The starting design is a 78-residue minibinder against an antitoxin from an Acidobacteriota bacterium. Every structure and outcome here is computed, so each statement about binding is a prediction rather than a measurement.

Target sequence: MEKRLELIELPPNVRQLVAECEVSGKRTLFERDGKPVAILVSYDEYLALRETIDIANNPELRRQIDAAEEELKRNALMLPEDLFEG

Starting binder sequence: SIEKLREAIELVEKSKALTDFKEKNLTKLRKALTEAEESGGSDAAIKKFAKLYTEFYNALENMIERYRKYFKEFVDNN

Here is the predicted structure of the unmutated complex.
Amino acid sequence: MEKRLELIELPPNVRQLVAECEVSGKRTLFERDGKPVAILVSYDEYLALRETIDIANNPELRRQIDAAEEELKRNALMLPEDLFEG
Amino acid sequence: SIEKLREAIELVEKSKALTDFKEKNLTKLRKALTEAEESGGSDAAIKKFAKLYTEFYNALENMIERYRKYFKEFVDNN
């Protein structure tokens, strides 16, 4: 499956790119002769993208997320704060 | 108050959003409501419900926010 490397195993300049990606979410696009060939994204961003794609490939789930957003905008659900009086 | 807890559940039950996610959380919330009713509305039972409801509500918001952030960038551009 995927190779696994510790950051300390990387050359210093590559390690810095990965560290910046981790801390700030900065993407790095790698090119060969001006053509994109690879991209570095943070693991957190990769997981969020994967979740988004899974949702997008499920039309019913997409509709349910649209409905959830609309319901929150119109305050159709009780706010957690409103469970208490005073 | 127990009446607010019932109202919170009723509004979730009416919701058409995220049916599977909703039903998992409703099971937990219904159990917590029953505990609150059996205790006569004890502060501990109401706090337990409020914690579970807050977790549900925040998870729902976060799911929508992540989806909208990345859908515009990578999926909706078909």

The binder's long third helix runs along the target from L83 and F84, past L72 and I65, to the stretch from E45 to A56. It offers mostly aromatic and aliphatic side chains, while binder R66, R68 and E73 form salt bridges. The first helix lies against target L77 and M78, and the loop after it meets target Q64, A68 and E71. All mutations below are in the binder.

## Step 1: K4L/A8S/Y67M

K4L/A8S/Y67M is strongly disfavored by the calculation, and the starting design remains the current lead. In that design, binder K4 hydrogen-bonds to the backbone of target D82, A8 touches target M78, and Y67 rests on target T52, I55 and I65. The variant cannot be placed reliably. Losing a hydrogen-bonding side chain and an aromatic ring could both matter.

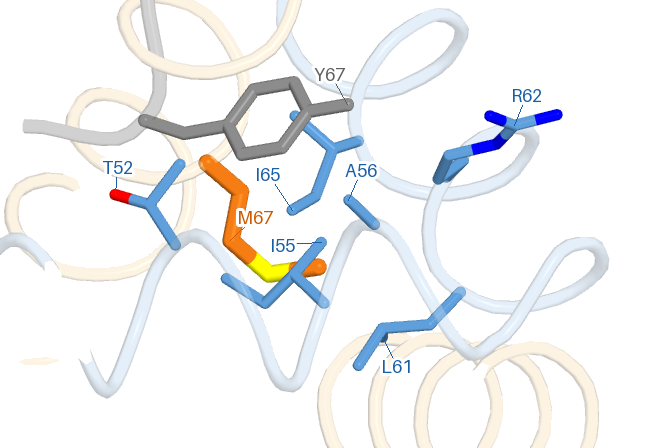
Y67M near target T52, I55 and I65, with the variant laid onto the earlier pose, the old side chain gray, the new one orange and target residues blue. In every panel, a dashed line is a polar contact in that particular model; a bond that most other predictions lack is treated as absent in the text.

## Step 2: Y67F/F71Y

Y67F/F71Y is predicted to bind more tightly and becomes the current lead. Binder F67 keeps the contacts with target T52, I55 and I65, so these need no hydroxyl. Binder Y71 still touches target A56 and now also meets target R62, hydrogen-bonding to it. That bond is a plausible source of the gain, which comes despite binder L18 losing its backbone hydrogen bond to target Q64.

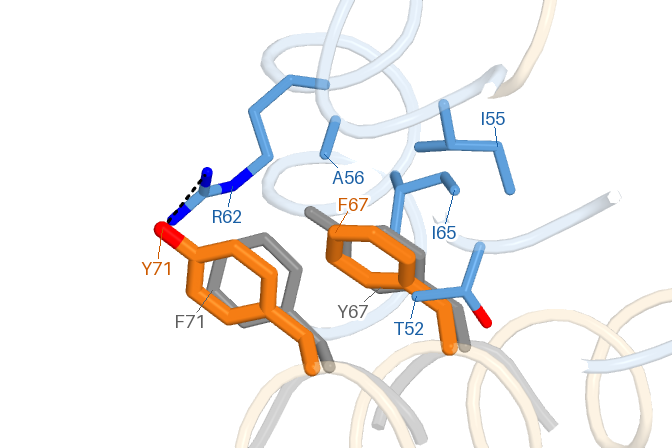
Y67F and F71Y with target T52, I55, A56, R62 and I65.

## Step 3: A8V/M63N

Predicted affinity is much lower for A8V/M63N, and the pair is dropped. In the first helix, V8 reaches target L83 as well as M78, while binder K4 trades its contact with M78 for a hydrogen bond to the target D82 backbone. Binder M63 only grazes target E51, and N63 has no lasting partner. These modest changes do not explain so large a fall.

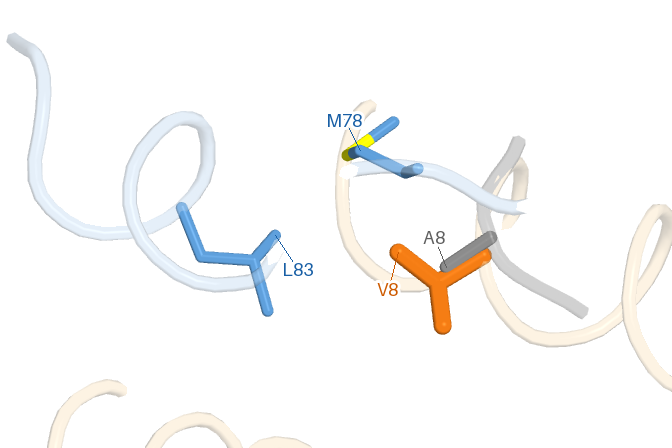
A8V beside target M78 and L83.

## Step 4: Y57H/L60F/F67P

The calculation strongly disfavors Y57H/L60F/F67P, leaving the current lead in place. All three sites lie in the third helix, where Y57 covers target L72, L79 and P80, L60 also meets L72, and F67 sits on target T52, I55 and I65. No dependable binding mode emerges. Proline is a natural suspect, since it removes the ring and cannot donate a helical backbone hydrogen bond.

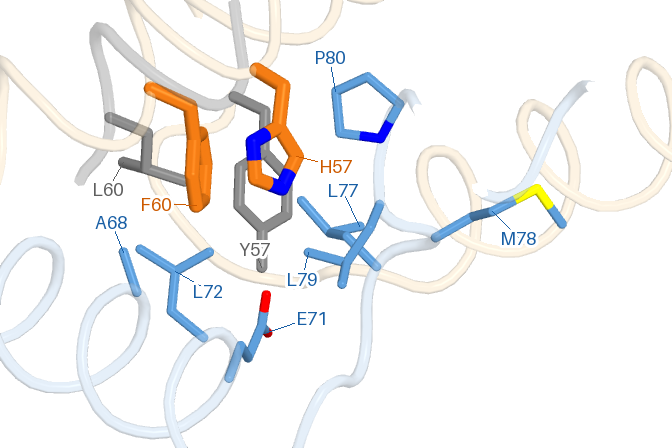
Y57H and L60F near target L72, L79 and P80.

## Step 5: L60N/R68N

L60N/R68N is predicted to bind far more weakly and is not kept. Asparagine is a poor substitute for binder L60 against the nonpolar target L72, and it lacks the charge that lets binder R68 bridge to target D66 and E69. Either loss could explain why the variant's placement is uncertain.

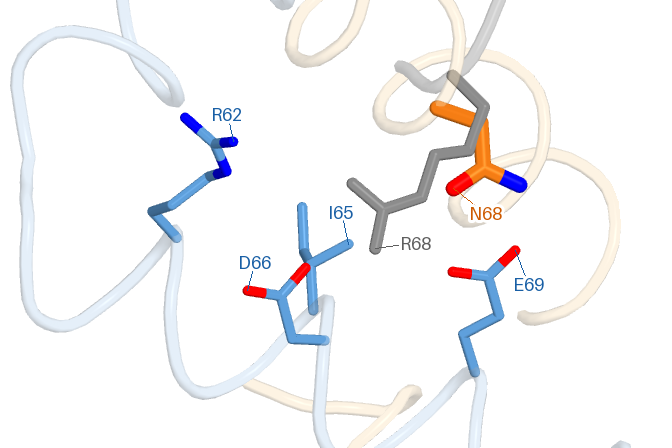
R68N near target D66 and E69, with the variant laid onto the earlier pose.

## Step 6: L60W/R68E/E73K

With L60W/R68E/E73K, predicted affinity falls sharply, so the current lead stands. The modelled arrangement is unreliable, but the old contacts suggest why. Binder E68 would face the acidic target D66 and E69, and binder K73 would face target R27, turning salt bridges into like-charge pairings. Tryptophan may also be too bulky beside target L72.

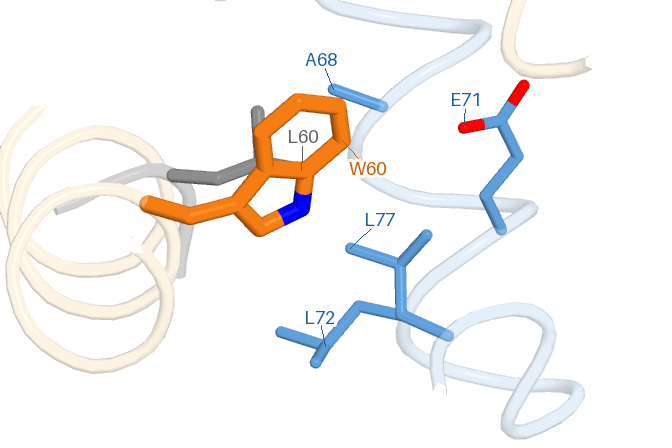
L60W near target A68, E71, L72 and L77.

## Step 7: L11S/S15D

L11S/S15D is heavily disfavored by the calculation and is set aside. Binder S11 keeps touching target L77 but exchanges leucine's nonpolar contact with target M78 for a hydrogen bond to its backbone. Binder D15 puts a negative charge beside target E71, where serine made a hydrogen bond. Backbone hydrogen bonds from binder K16 to target E71 and from binder T19 to target Q64 also vanish, suggesting that repulsion unsettles the loop.

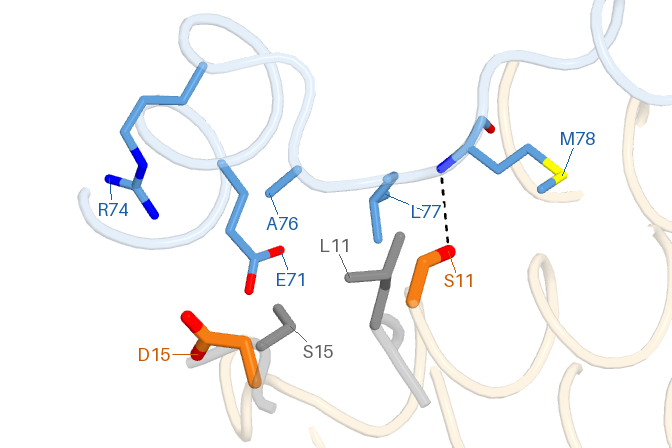
L11S and S15D with target E71, L77 and M78.

## Step 8: E7K/L11D/R66K

Predicted affinity is lower for E7K/L11D/R66K, which does not replace the current lead. Binder K7 still lies against target M78. Binder D11 touches target A76 and L77 but, like S11, hydrogen-bonds to the M78 backbone in place of leucine's packing. Binder K66 loses the salt bridge to target E51, so keeping the charge does not guarantee keeping the partner. Either of the last two changes could be responsible.

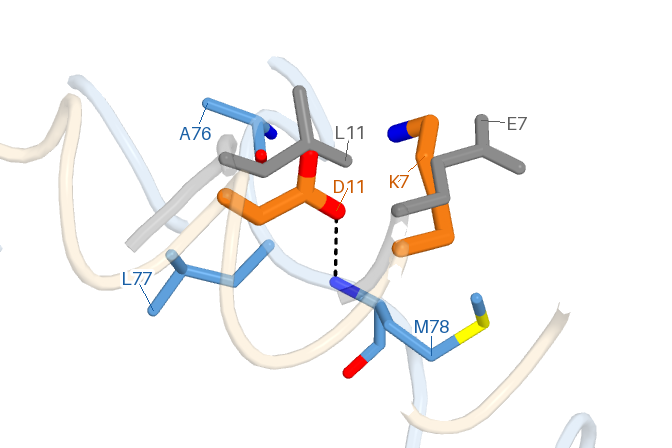
L11D and E7K beside target A76, L77 and M78.

## Step 9: S15R/A17Q/R68K

S15R/A17Q/R68K is predicted to bind much more weakly and is discarded. Larger side chains replace binder S15, which hydrogen-bonds to target E71, and A17, which touches target A68, perhaps crowding the loop. Binder K68 stays positive but may not span target D66 and E69 as arginine does. With no trustworthy model of the complex, these remain guesses.

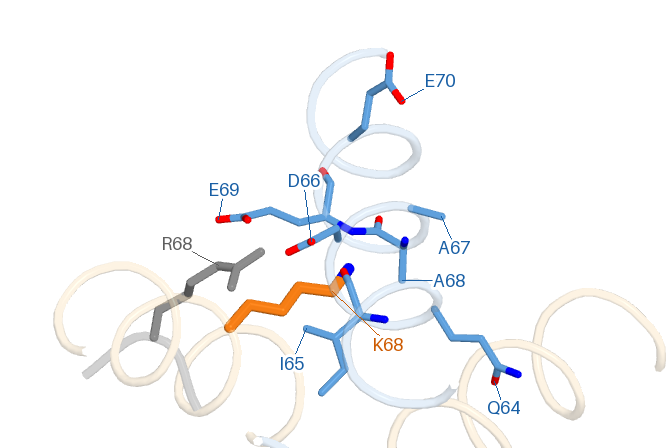
R68K near target D66 and E69, with the variant laid onto the earlier pose.

## Step 10: Y70E/Y71E

Y70E/Y71E gives far lower predicted affinity, and both tyrosines stay. Binder Y70 hydrogen-bonds to target E45 and covers target A48, L49 and T52, while Y71 engages target A56 and R62. Glutamates strip away both rings and bring negative charge toward target E45 and E51, probably explaining why the variant finds no well-defined position.

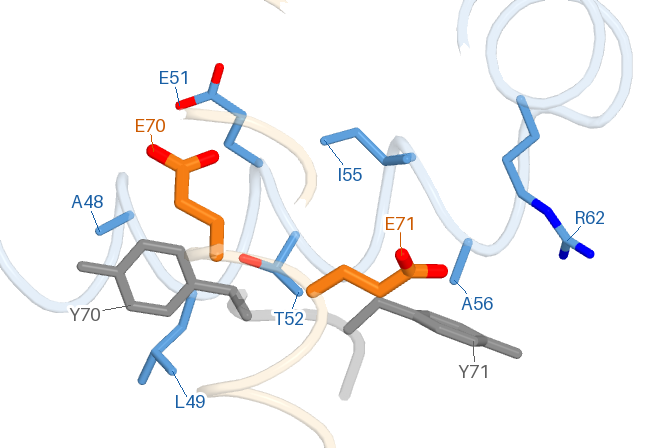
Y70E and Y71E near target A48, L49, T52, A56 and R62.

## Step 11: L5P/K16Q/A17M

The calculation favors L5P/K16Q/A17M, making it the current lead. Binder P5 settles against target L83, which leucine only brushed, and proline is generally easier to accommodate near the start of a helix than in its middle. Binder Q16 keeps the backbone hydrogen bond to target E71, while M17 lightly touches target Q64, A68, E71 and L77. Binder K4 regains its bond to target D82, and binder I64 meets target I65. No single mutation can be credited.

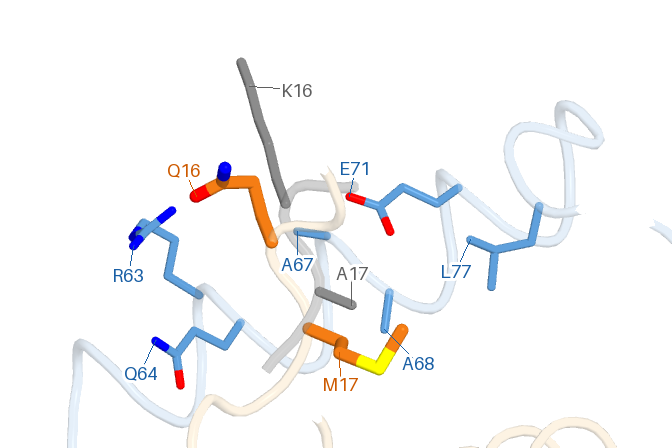
K16Q and A17M near target R63, Q64, A68, E71 and L77.

## Step 12: K51E/E61K/V75I

Predicted affinity is higher with K51E/E61K/V75I, and all three mutations join the current lead. Their direct contacts are faint: binder E51 with target F84, K61 with target L72, and I75 with target T52 and A56. Elsewhere, binder F74 gains contact with target L49, and binder E73 no longer sits close to the like-charged target E45. The benefit may therefore come indirectly, from how the helix's far end is seated.

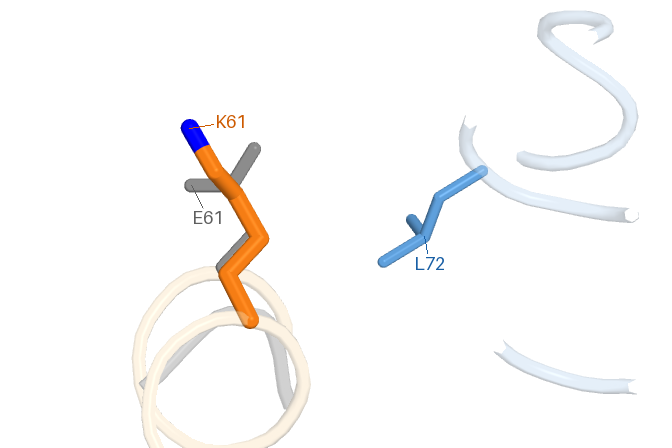
E61K beside target L72.

## Step 13: L11M/Y53Q/F67M

L11M/Y53Q/F67M is strongly disfavored by the calculation and goes no further. In the current lead, binder L11 meets target L77 and M78, and Y53 hydrogen-bonds to the M78 backbone while covering target M78, P80 and L83. Binder F67 now spans target T52, I55, A56, R62 and I65. The variant has no convincing fit, plausibly because flexible chains replace two well-seated rings.

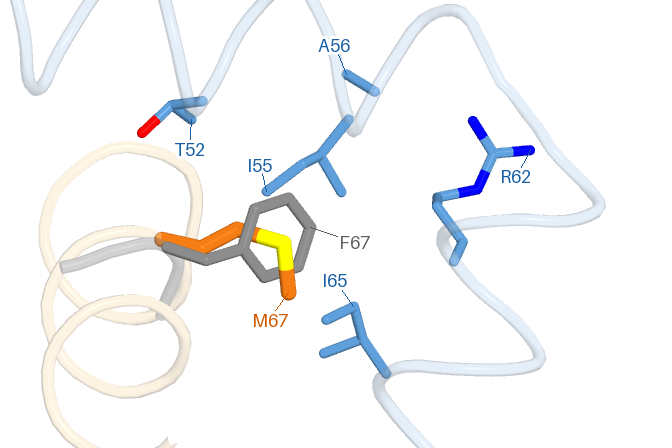
F67M among target T52, I55, A56, R62 and I65.

## Step 14: L18I/A50G/E73D

L18I/A50G/E73D is predicted to bind more weakly, so the current lead is unchanged. Binder I18 keeps target I55, L61 and Q64 but loses I65. Without alanine's methyl group, binder G50 only skims target L83 and F84, and the shorter D73 no longer pairs with target R27. Binder Y71 also loses its hydrogen bond to target R62. These losses may add up.

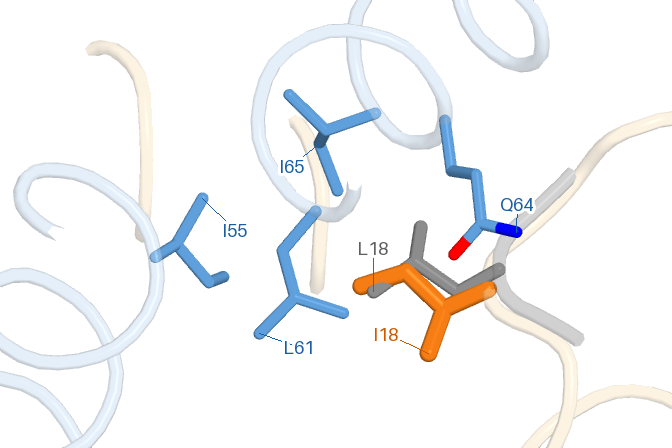
L18I with target I55, L61, Q64 and I65.

## Step 15: E7M/F67V

Predicted affinity drops steeply with E7M/F67V, and neither mutation is retained. Binder M7 preserves the contact with target M78. Binder V67 still meets target T52, I55 and I65 but falls short of A56 and R62. Hydrogen bonds from binder Q16 to target R63 and from binder T19 to target Q64 disappear too. The smaller, less helix-friendly valine is the likelier cause, though it is not tested alone.

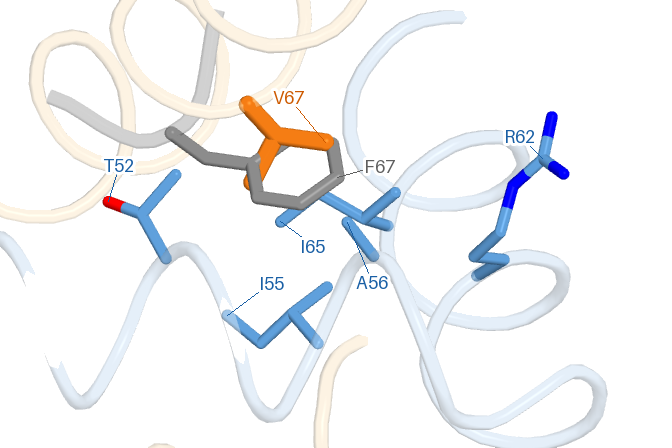
F67V among target T52, I55, A56, R62 and I65.

## Step 16: Q16G/A50I

Q16G/A50I is predicted to bind far more weakly and is not adopted. Binder G16 loses the hydrogen bonds to target R63 and E71, and its backbone bonds to target Q64 instead. Binder I50 touches target F84 but no longer L83. The whole binder shifts, with E7 and A8 leaving target M78 and L11 leaving target L77. A looser loop or extra bulk at position 50 could drive the move.

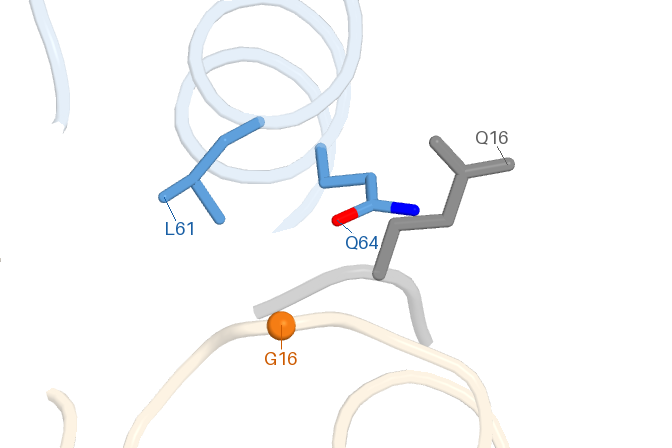
Q16G near target L61 and Q64, with the old binder laid onto the new pose.

## Step 17: E7D/Q16M/Y71F

The calculation disfavors E7D/Q16M/Y71F, and the current lead holds. Binder D7 scarcely reaches target M78. Binder M16 keeps the backbone bond to target E71 but loses the hydrogen bond to target R63. Binder F71 retains target A56 and gives up R62, undoing the contact made in step 2. This fits a useful role for the tyrosine hydroxyl without isolating it.

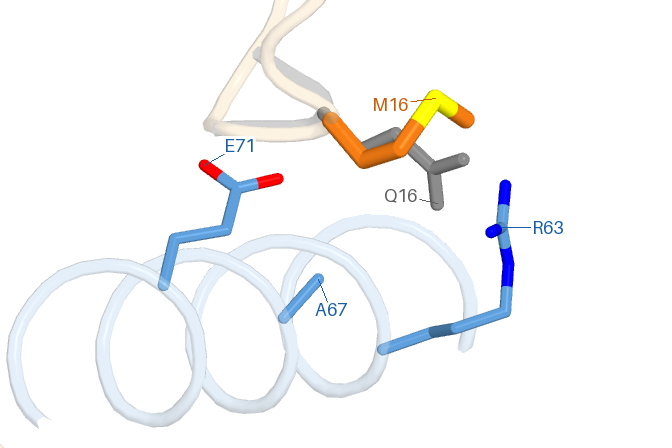
Q16M near target R63, A67 and E71.

## What the predictions favor

The best design is the one from step 12, carrying L5P/K16Q/A17M/K51E/E61K/Y67F/F71Y/V75I. Its predicted affinity is much higher than that of the starting design, and its interface is modelled with confidence.

Final binder sequence: SIEKPREAIELVEKSQMLTDFKEKNLTKLRKALTEAEESGGSDAAIKKFAELYTEFYNALKNMIERFRKYYKEFIDNN

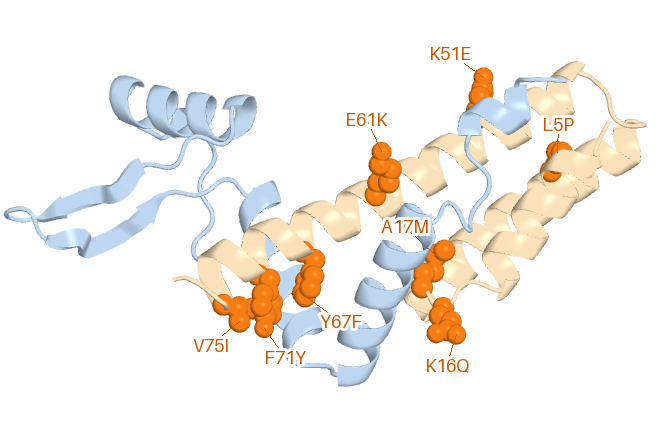
The whole final complex, with the target pale blue, the binder pale orange and side chains that differ from the start as orange spheres.

Because mutations always come in groups, the preferences at individual positions are inferences. The predictions favor a nonpolar face rich in aromatic rings along the binder's third helix: Y53 and Y57 around target P80, L60 on target L72, F67 on target T52, I55 and I65, and Y70 over target A48 and L49. Binder L11 suits target L77 and M78, L18 suits target I55, L61 and I65, and a small alanine at position 50 fits against target L83 and F84.

Around that face, they favor polar groups with the right reach. Binder Y71 hydrogen-bonds to target R62, S15 to target E71, and Q16 to target R63. Binder R66 pairs with target E51, R68 with target D66 and E69, and E73 with target R27.

The changes to avoid are those seen in disfavored variants: giving up the rings at binder positions 53, 67 and 70, placing polar residues at 11 or 60, putting proline within the third helix or glycine at 16 or 50, shortening or reversing salt-bridge partners, and setting acidic side chains against the target's own.